# Nanobody design against an LSM domain protein

The target was an LSM domain protein. Its site consisted mainly of β-strands, flanked by loops and a helical glutamate.

Target sequence: MTYDEVKRFLHKKIIVTDIDGNRIKGIFTNTVSEYDTSSGKEEIELDAGKVFYGIPLDEIKDIIEIK

Starting nanobody (VHH): QVQLQESGGGLVQAGGSLRLSCAASERSDSIHTVGWFRQGPGKEREFAAAILLRLSTTYYADSVKGRFTISRDNDKNTVYLQMNSLKPDDTAVYYCAAREKKGVDGLDDENEYDYWGQGTQVTVSS

Structure prediction before any mutation:
């Protein structure tokens, strides 16, 4: 996905489905520029409580908002 | 069998940086995740960070988020933990571990990891 496609989910509780079919639940807290990630790609940051995920935008297949 | 060897540990002053390396003895197509765990003096071993090897998804404990960065090289035989803004509370033996299980469930559970290094000591002085 692109930044323009994901930005509406910022600060929402979401489920990310990646391109391998993994489902990752958390609060979309931030985007991280490609210059600050170990992947060298723009990523989203998900807060899952105990842990945080960094997910490259090009590895995201779909996002749904949950309430 | 895959054997893991950590390196890069040592003594550093608070606010300093270290980079840990985890080298695998051989490439294994059955390994899907590499993680770092740590055990401080008198504490239980706790999760620090993990990275998927097929995708580039990273996973961080809250206590290290924004300070530690996990990465891997292009051949995927070596995983790194860049540790910045180190605090005395980061003093621990750091272990790398490898997991054959696919997916993202239980990445912070040490019982999900199949192979373990011997550990490298990181000491952060005030």
């Amino acid at each position: 996905m692109t930044y323009d496609e994901v930005k509406r989910f910022l600060h929402k509780k979401i489920i990310v489905t990646d391109i391998d079919g993994n489902r990752i639940k958390g609060i979309f807290t931030n985007t991280v520029s490609e210059y600050d990630t170990s992947s060298g790609k723009e990523e989203i940051e998900l807060d899952a409580g105990k842990v945080f995920y960094g997910i490259p935008l090009d590895e995201i297949k779909d996002i749904i908002e949950i309430k | 069998q895959v054997q893991l060897q950590e390196s890069g540990g040592g003594l550093v002053q608070a606010g300093g940086s270290l980079r840990l390396s985890c080298a695998a003895s051989e490439r294994s197509d059955s390994i899907h995740t590499v993680g770092w765990f740590r055990q401080g003096p008198g504490k239980e071993r706790e999760f620090a960070a993990a990275i998927l090897l097929r995708l580039s998804t990273t996973y961080y404990a809250d206590s290290v988020k924004g300070r530690f960065t996990i990465s891997r090289d292009n051949d995927k035989n070596t995983v790194y933990l860049q540790m910045n803004s180190l605090k005395p509370d980061d003093t621990a033996v750091y272990y790398c571990a490898a997991r054959e299980k696919k997916g993202v469930d239980g990445l912070d559970d040490e019982n999900e990891y199949d192979y373990w290094g011997q550990g490298t000591q990181v000491t952060v002085s005030s």

All structures and binding outcomes here were computed, and none came from measurement.

In the starting model, binder Thr58, Tyr60 and Asp62 paired backbone to backbone with target Gly54, Phe52 and Lys50. CDR2 also met the acidic target residues Asp18, Asp20 and Glu59, while CDR3 reached target Asn22 and Ile24. Each mutant was made from the incumbent, the best design up to that point.

## The paired strand and the CDR3 contact

The Tyr59Phe/Asp108Thr mutant was predicted to associate more readily than the starting design and became the incumbent. In CDR2, Phe59 lay against target Tyr53, as the tyrosine had. In CDR3, Asp108 had grazed target Lys50 and Val51, whereas Thr108 grazed only Val51. Framework Phe47 lost its packing on target Val51. Shedding a hydroxyl and a charge may have suited this fairly nonpolar patch, but the two effects were not separated here.

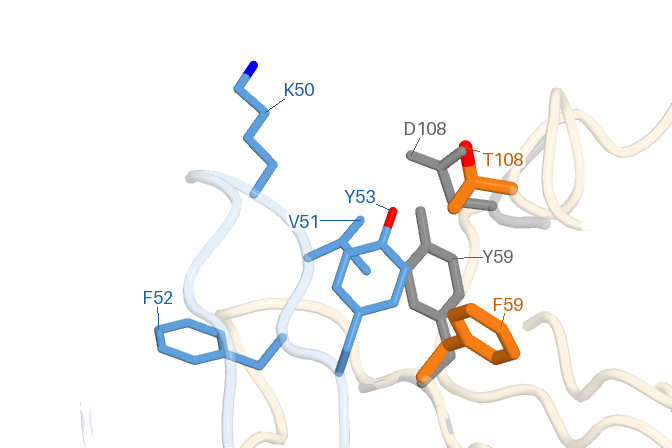
Tyr59Phe/Asp108Thr, with old side chains in gray, new ones in orange, and target Lys50, Val51, Phe52 and Tyr53 in blue. Only one of the repeated predictions is pictured each time, with dashes for its possible hydrogen bonds; the text follows the consensus of the predictions, so the two can differ.

With Thr58Phe, predicted binding dropped sharply. Thr58 of CDR2 had shared a backbone hydrogen bond with target Gly54, and the mutant could not be placed reliably on the target. Replacing a small, strand-favoring residue with a bulky ring may have disturbed the pairing.

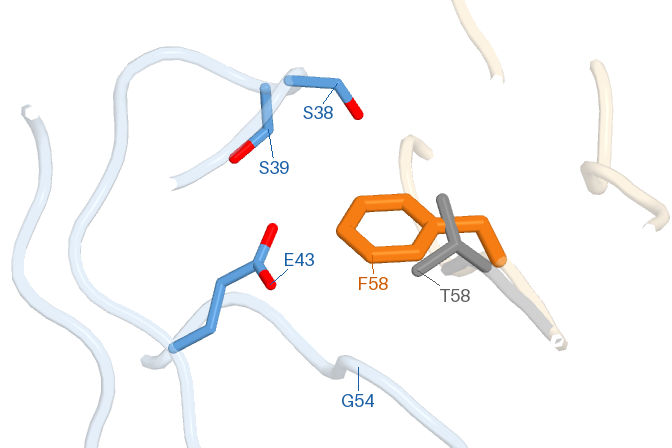
Thr58Phe beside target Ser38, Ser39, Glu43 and Gly54.

For Thr58Leu/Val104Ile, the computed verdict was a greatly impaired binder. Binder Leu58 kept the backbone bond to target Gly54, and Ile104 in CDR3 kept valine's contacts with target Asn22 and Ile24. Binder Thr57 gained a hydrogen bond to target Glu59. These contacts did not explain the loss.

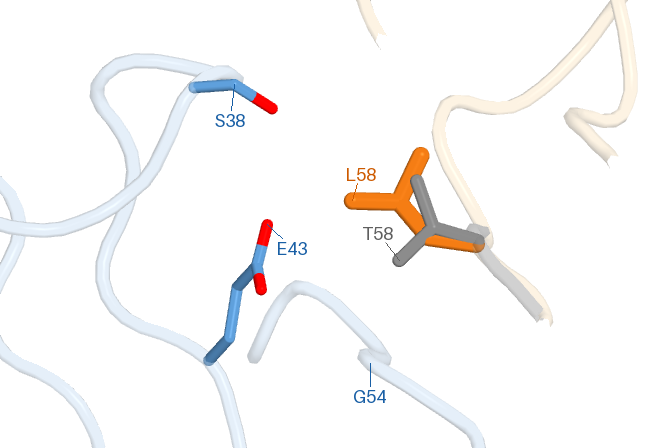
Thr58Leu with target Ser38, Glu43 and Gly54.

Val104Ile alone was predicted to associate more readily than the incumbent and was carried forward. Isoleucine rested on the same target residues, Asn22 and Ile24, and its extra carbon may have filled the space better. This also pointed to Leu58 as the liability in the preceding pair.

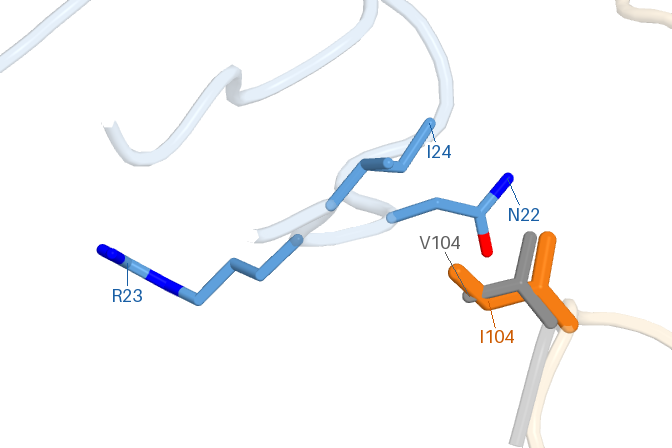
Val104Ile with target Asn22, Arg23 and Ile24.

## CDR2 and the packing positions

Given Ser56Pro, modelled binding fell steeply. The backbone of Ser56 in CDR2 had hydrogen-bonded to target Glu59, and the mutant yielded no dependable complex. Proline lacks an amide hydrogen and restricts loop shape, either of which could have removed that bond.

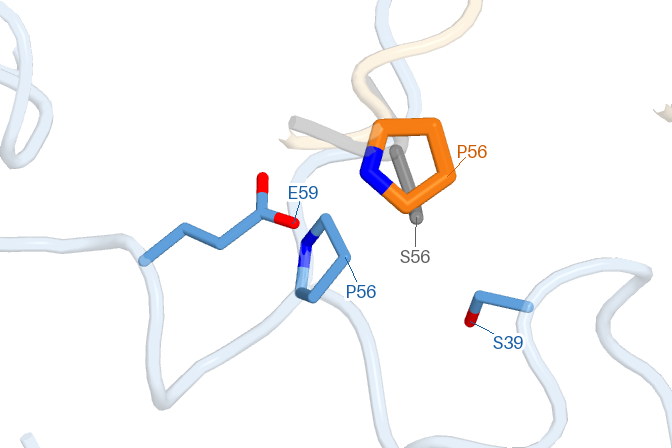
Ser56Pro near target Ser39, Pro56 and Glu59.

Leu55Ala/Phe59Trp was predicted to be a severely impaired binder, and its position on the target was uncertain. Binder Leu55 had covered target Asp18, Ile19, Asp20 and Glu59, while binder Phe59 had met target Tyr53. Lost packing from alanine, crowding from tryptophan, or both could have been responsible.

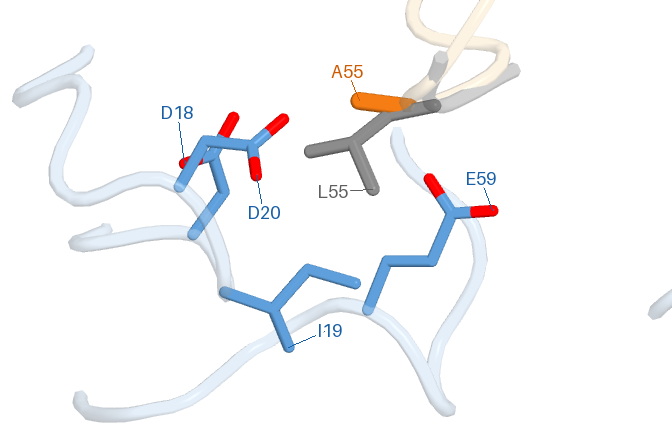
Leu55Ala with target Asp18, Ile19, Asp20 and Glu59.

The Ile104Asn mutant was expected to associate far less readily than the incumbent. Packing on target Asn22 and Ile24 gave way to glancing contact with those residues, Arg23 and Tyr53. Binder Asp62 also stopped leaning on target Lys50. A polar amide apparently could not replace the hydrocarbon surface of isoleucine.

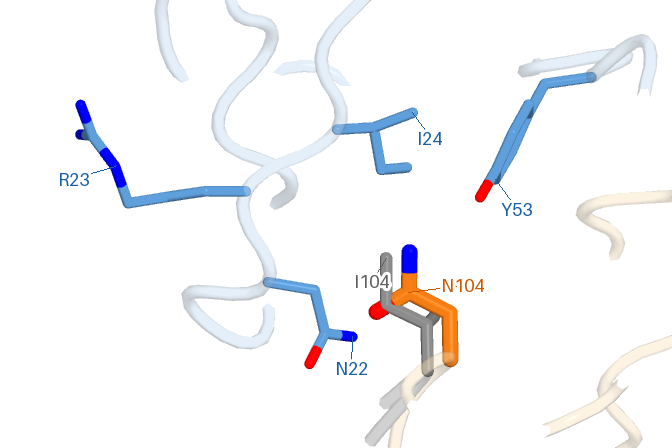
Ile104Asn among target Asn22, Arg23, Ile24 and Tyr53.

With Phe59Asn/Ile104Leu, predicted binding dropped. Binder Asn59 contacted target Val51 and Tyr53 and hydrogen-bonded to the latter. Binder Leu104 reached target Tyr53 as well as Asn22 and Ile24, and framework Phe47 regained target Val51. The added contacts may not have offset losing an aromatic ring or isoleucine's shape.

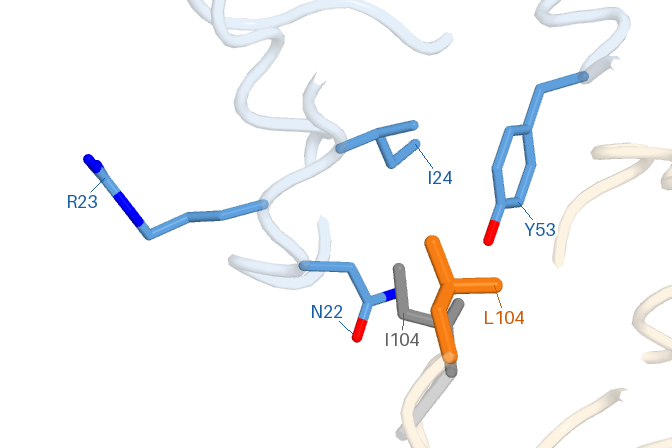
Ile104Leu with target Asn22, Arg23, Ile24 and Tyr53.

The computed verdict on Leu52Ile was a much poorer binder. Leu52 in CDR2 had only brushed target Asn22, and isoleucine made no consistent target contact. Binder Leu55 lost target Asp18, while the bond from binder Thr57 to target Glu59 appeared. Branching nearer the backbone may have shifted the loop.

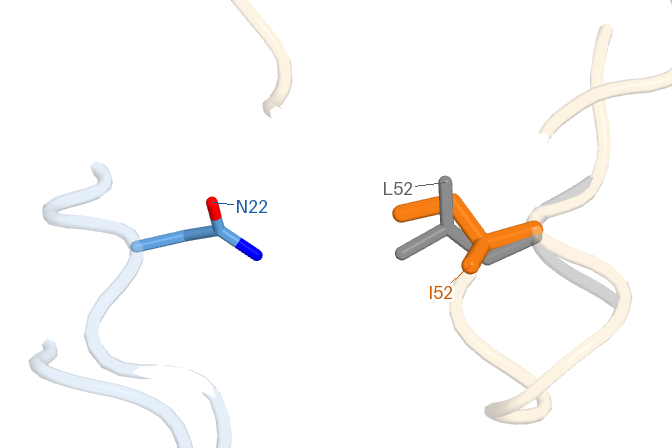
Leu52Ile beside target Asn22.

## The acidic patch and the neighboring strand

Arg54Gln/Ser56Phe was predicted to associate less readily than the incumbent. Arg54 in CDR2 had packed against target Asp20 and formed a salt bridge with it, whereas glutamine scarcely reached it. Binder Phe56 kept the backbone bond to target Glu59 and added contact with target Ser39, and binder Thr57 also bonded to that glutamate. The lost charge pair was a plausible cause, though it was not isolated.

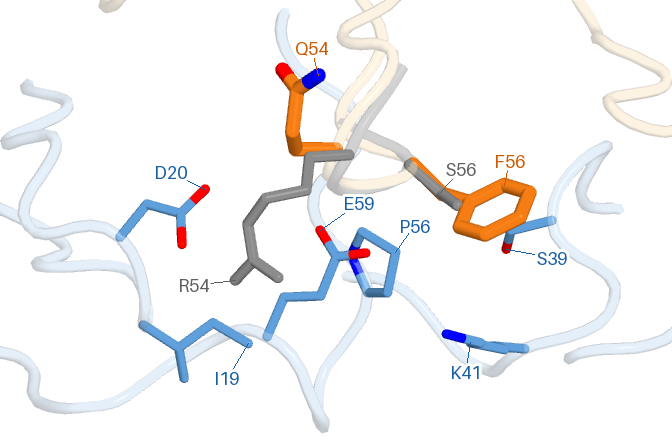
Arg54Gln/Ser56Phe with target Ile19, Asp20, Ser39, Lys41, Pro56 and Glu59.

Given Phe59Tyr, which restored the starting residue, computed binding dropped heavily. Tyrosine touched target Val51 in addition to Tyr53. Binder Asp62 lost its packing against target Lys50, and binder Thr57 bonded to target Glu59. The hydroxyl may have been costly to bury or may have nudged the paired strand. This reversal suggested that Phe59 had contributed to the first mutant's gain.

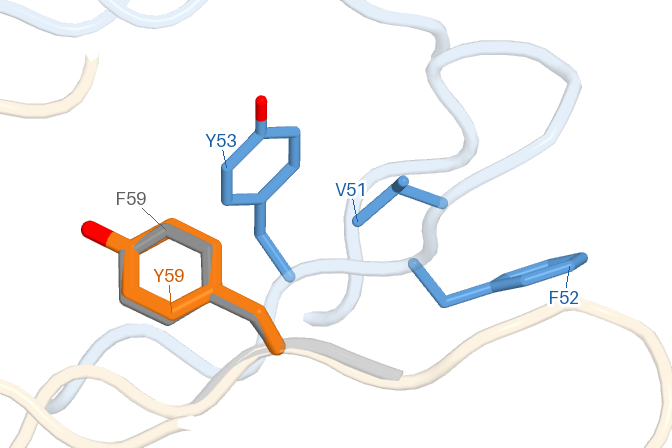
Phe59Tyr beside target Val51, Phe52 and Tyr53.

Arg54Glu/Thr57Ser was modelled as a greatly impaired binder. Binder Glu54 replaced the salt bridge with a negative charge close to target Asp20. Thr57 in CDR2 had skimmed target Ile24, Gly54, Ile55, Pro56 and Glu59, and serine retained all but Ile24. Charge repulsion seemed the likelier cause, although serine could have contributed.

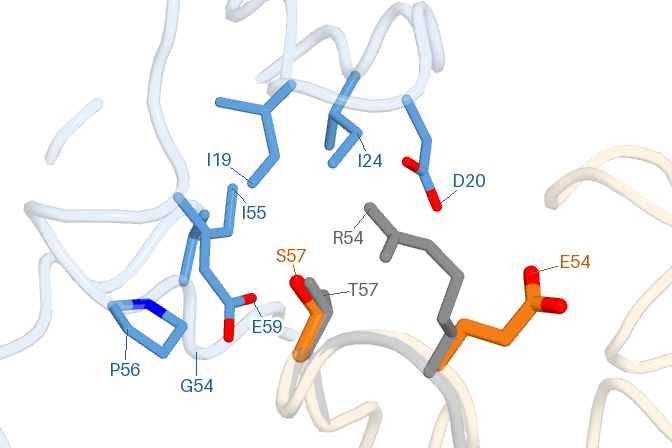
Arg54Glu/Thr57Ser with target Asp20, Ile24, Gly54, Ile55, Pro56 and Glu59.

The Ser56Val/Phe59Tyr mutant was expected to associate far less readily than the incumbent. No trustworthy arrangement emerged, so the fate of the backbone bond to target Glu59 and the ring contact with target Tyr53 was unknown. Tyrosine had already been damaging alone, which left valine's effect unresolved.

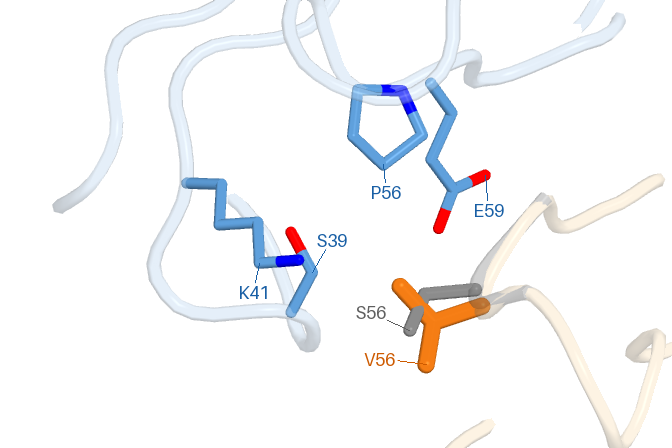
Ser56Val near target Ser39, Lys41, Pro56 and Glu59.

With Arg54Asn/Ser56Gly, predicted binding fell sharply. Binder Asn54 held no lasting contact in place of the salt bridge. Binder Gly56 lost the backbone bond and only grazed target Gly54, Pro56 and Glu59. New hydrogen bonds from binder Thr57 to target Glu59, and from binder Thr58 to the backbone of target Gly54, did not compensate. Glycine may also have loosened the loop.

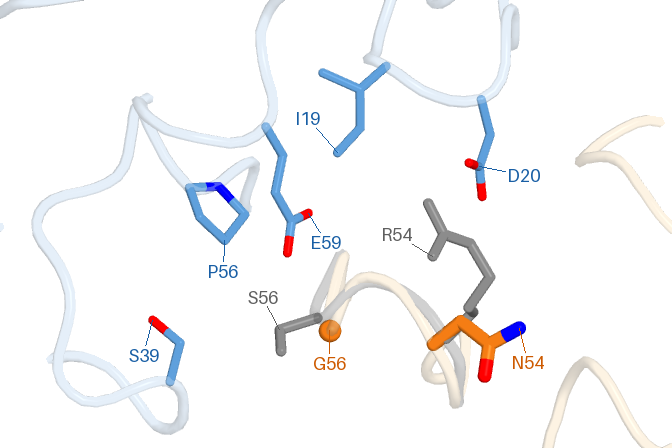
Arg54Asn/Ser56Gly with target Ile19, Asp20, Ser39, Pro56 and Glu59.

For Thr108Phe, the computed verdict was an impaired binder. The new CDR3 ring settled against target Val51, which threonine had only just reached. Closer nonpolar contact would ordinarily be expected to help, so the contacts left this result unexplained.

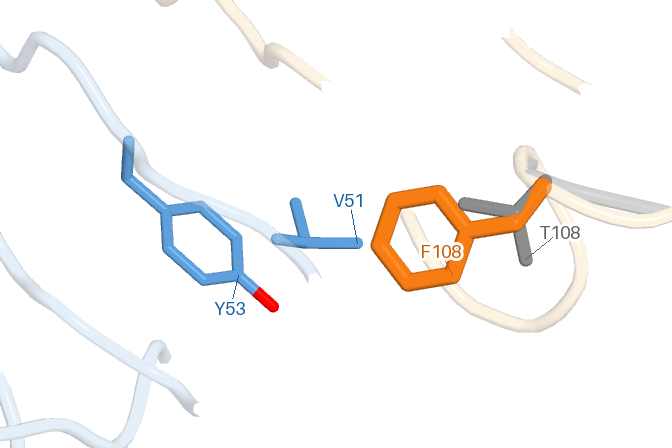
Thr108Phe beside target Val51 and Tyr53.

Arg54Ser was predicted to associate less readily than the incumbent. Serine hydrogen-bonded to target Asp20 in place of arginine's packing and salt bridge, and binder Thr57 again bonded to target Glu59. As a lone substitution, it suggested that a short, neutral donor was an incomplete replacement for a long, positive side chain.

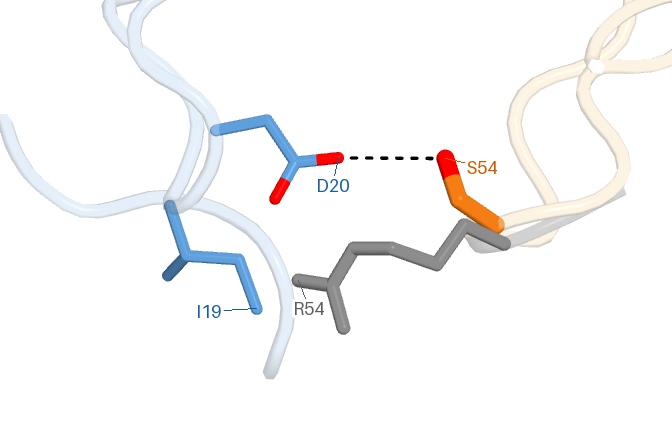
Arg54Ser with target Ile19 and Asp20.

## The whole interface

The best design was Tyr59Phe/Val104Ile/Asp108Thr. It was predicted to bind far better than the starting nanobody, and its interface was modelled with moderate confidence.

Final sequence: QVQLQESGGGLVQAGGSLRLSCAASERSDSIHTVGWFRQGPGKEREFAAAILLRLSTTFYADSVKGRFTISRDNDKNTVYLQMNSLKPDDTAVYYCAAREKKGIDGLTDENEYDYWGQGTQVTVSS

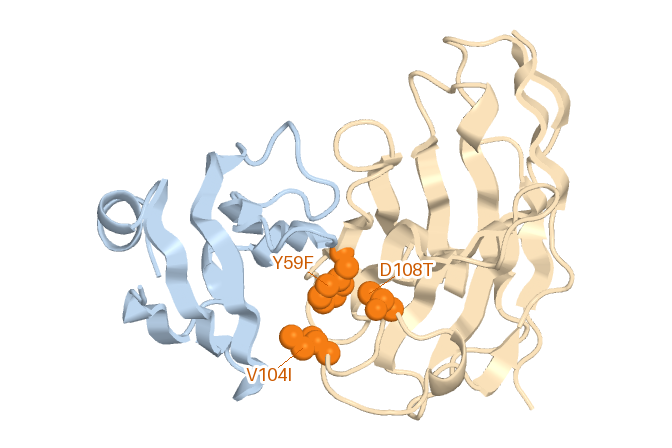
The final complex, with the target in pale blue, the binder in pale orange, and the side chains changed by Tyr59Phe/Val104Ile/Asp108Thr as orange spheres.

The predictions favored an interface built on backbone pairing of binder Thr58, Tyr60 and Asp62 with target Gly54, Phe52 and Lys50, with threonine preferred to larger residues at position 58. Framework Lys65 added a salt bridge to target Glu45, and framework Ile70 a backbone bond to target Ser38, though neither position was varied.

At the acidic patch, the favored binder residues were a positive Arg54 facing target Asp20, an aliphatic Leu55, and Ser56 with its backbone available to target Glu59. Leu55 was only replaced in a double mutant, so its case was less certain. Elsewhere on the binder, the predictions preferred a plain phenyl ring at 59, isoleucine at 104, leucine at 52, and threonine over phenylalanine at 108.

They disfavored designs with a neutral or negative residue at binder position 54, proline at 56, tyrosine at 59 or a polar amide at 104. Extra contacts alone were a poor guide: the hydrogen bond from binder Thr57 to target Glu59 was gained only by mutants predicted to bind less well.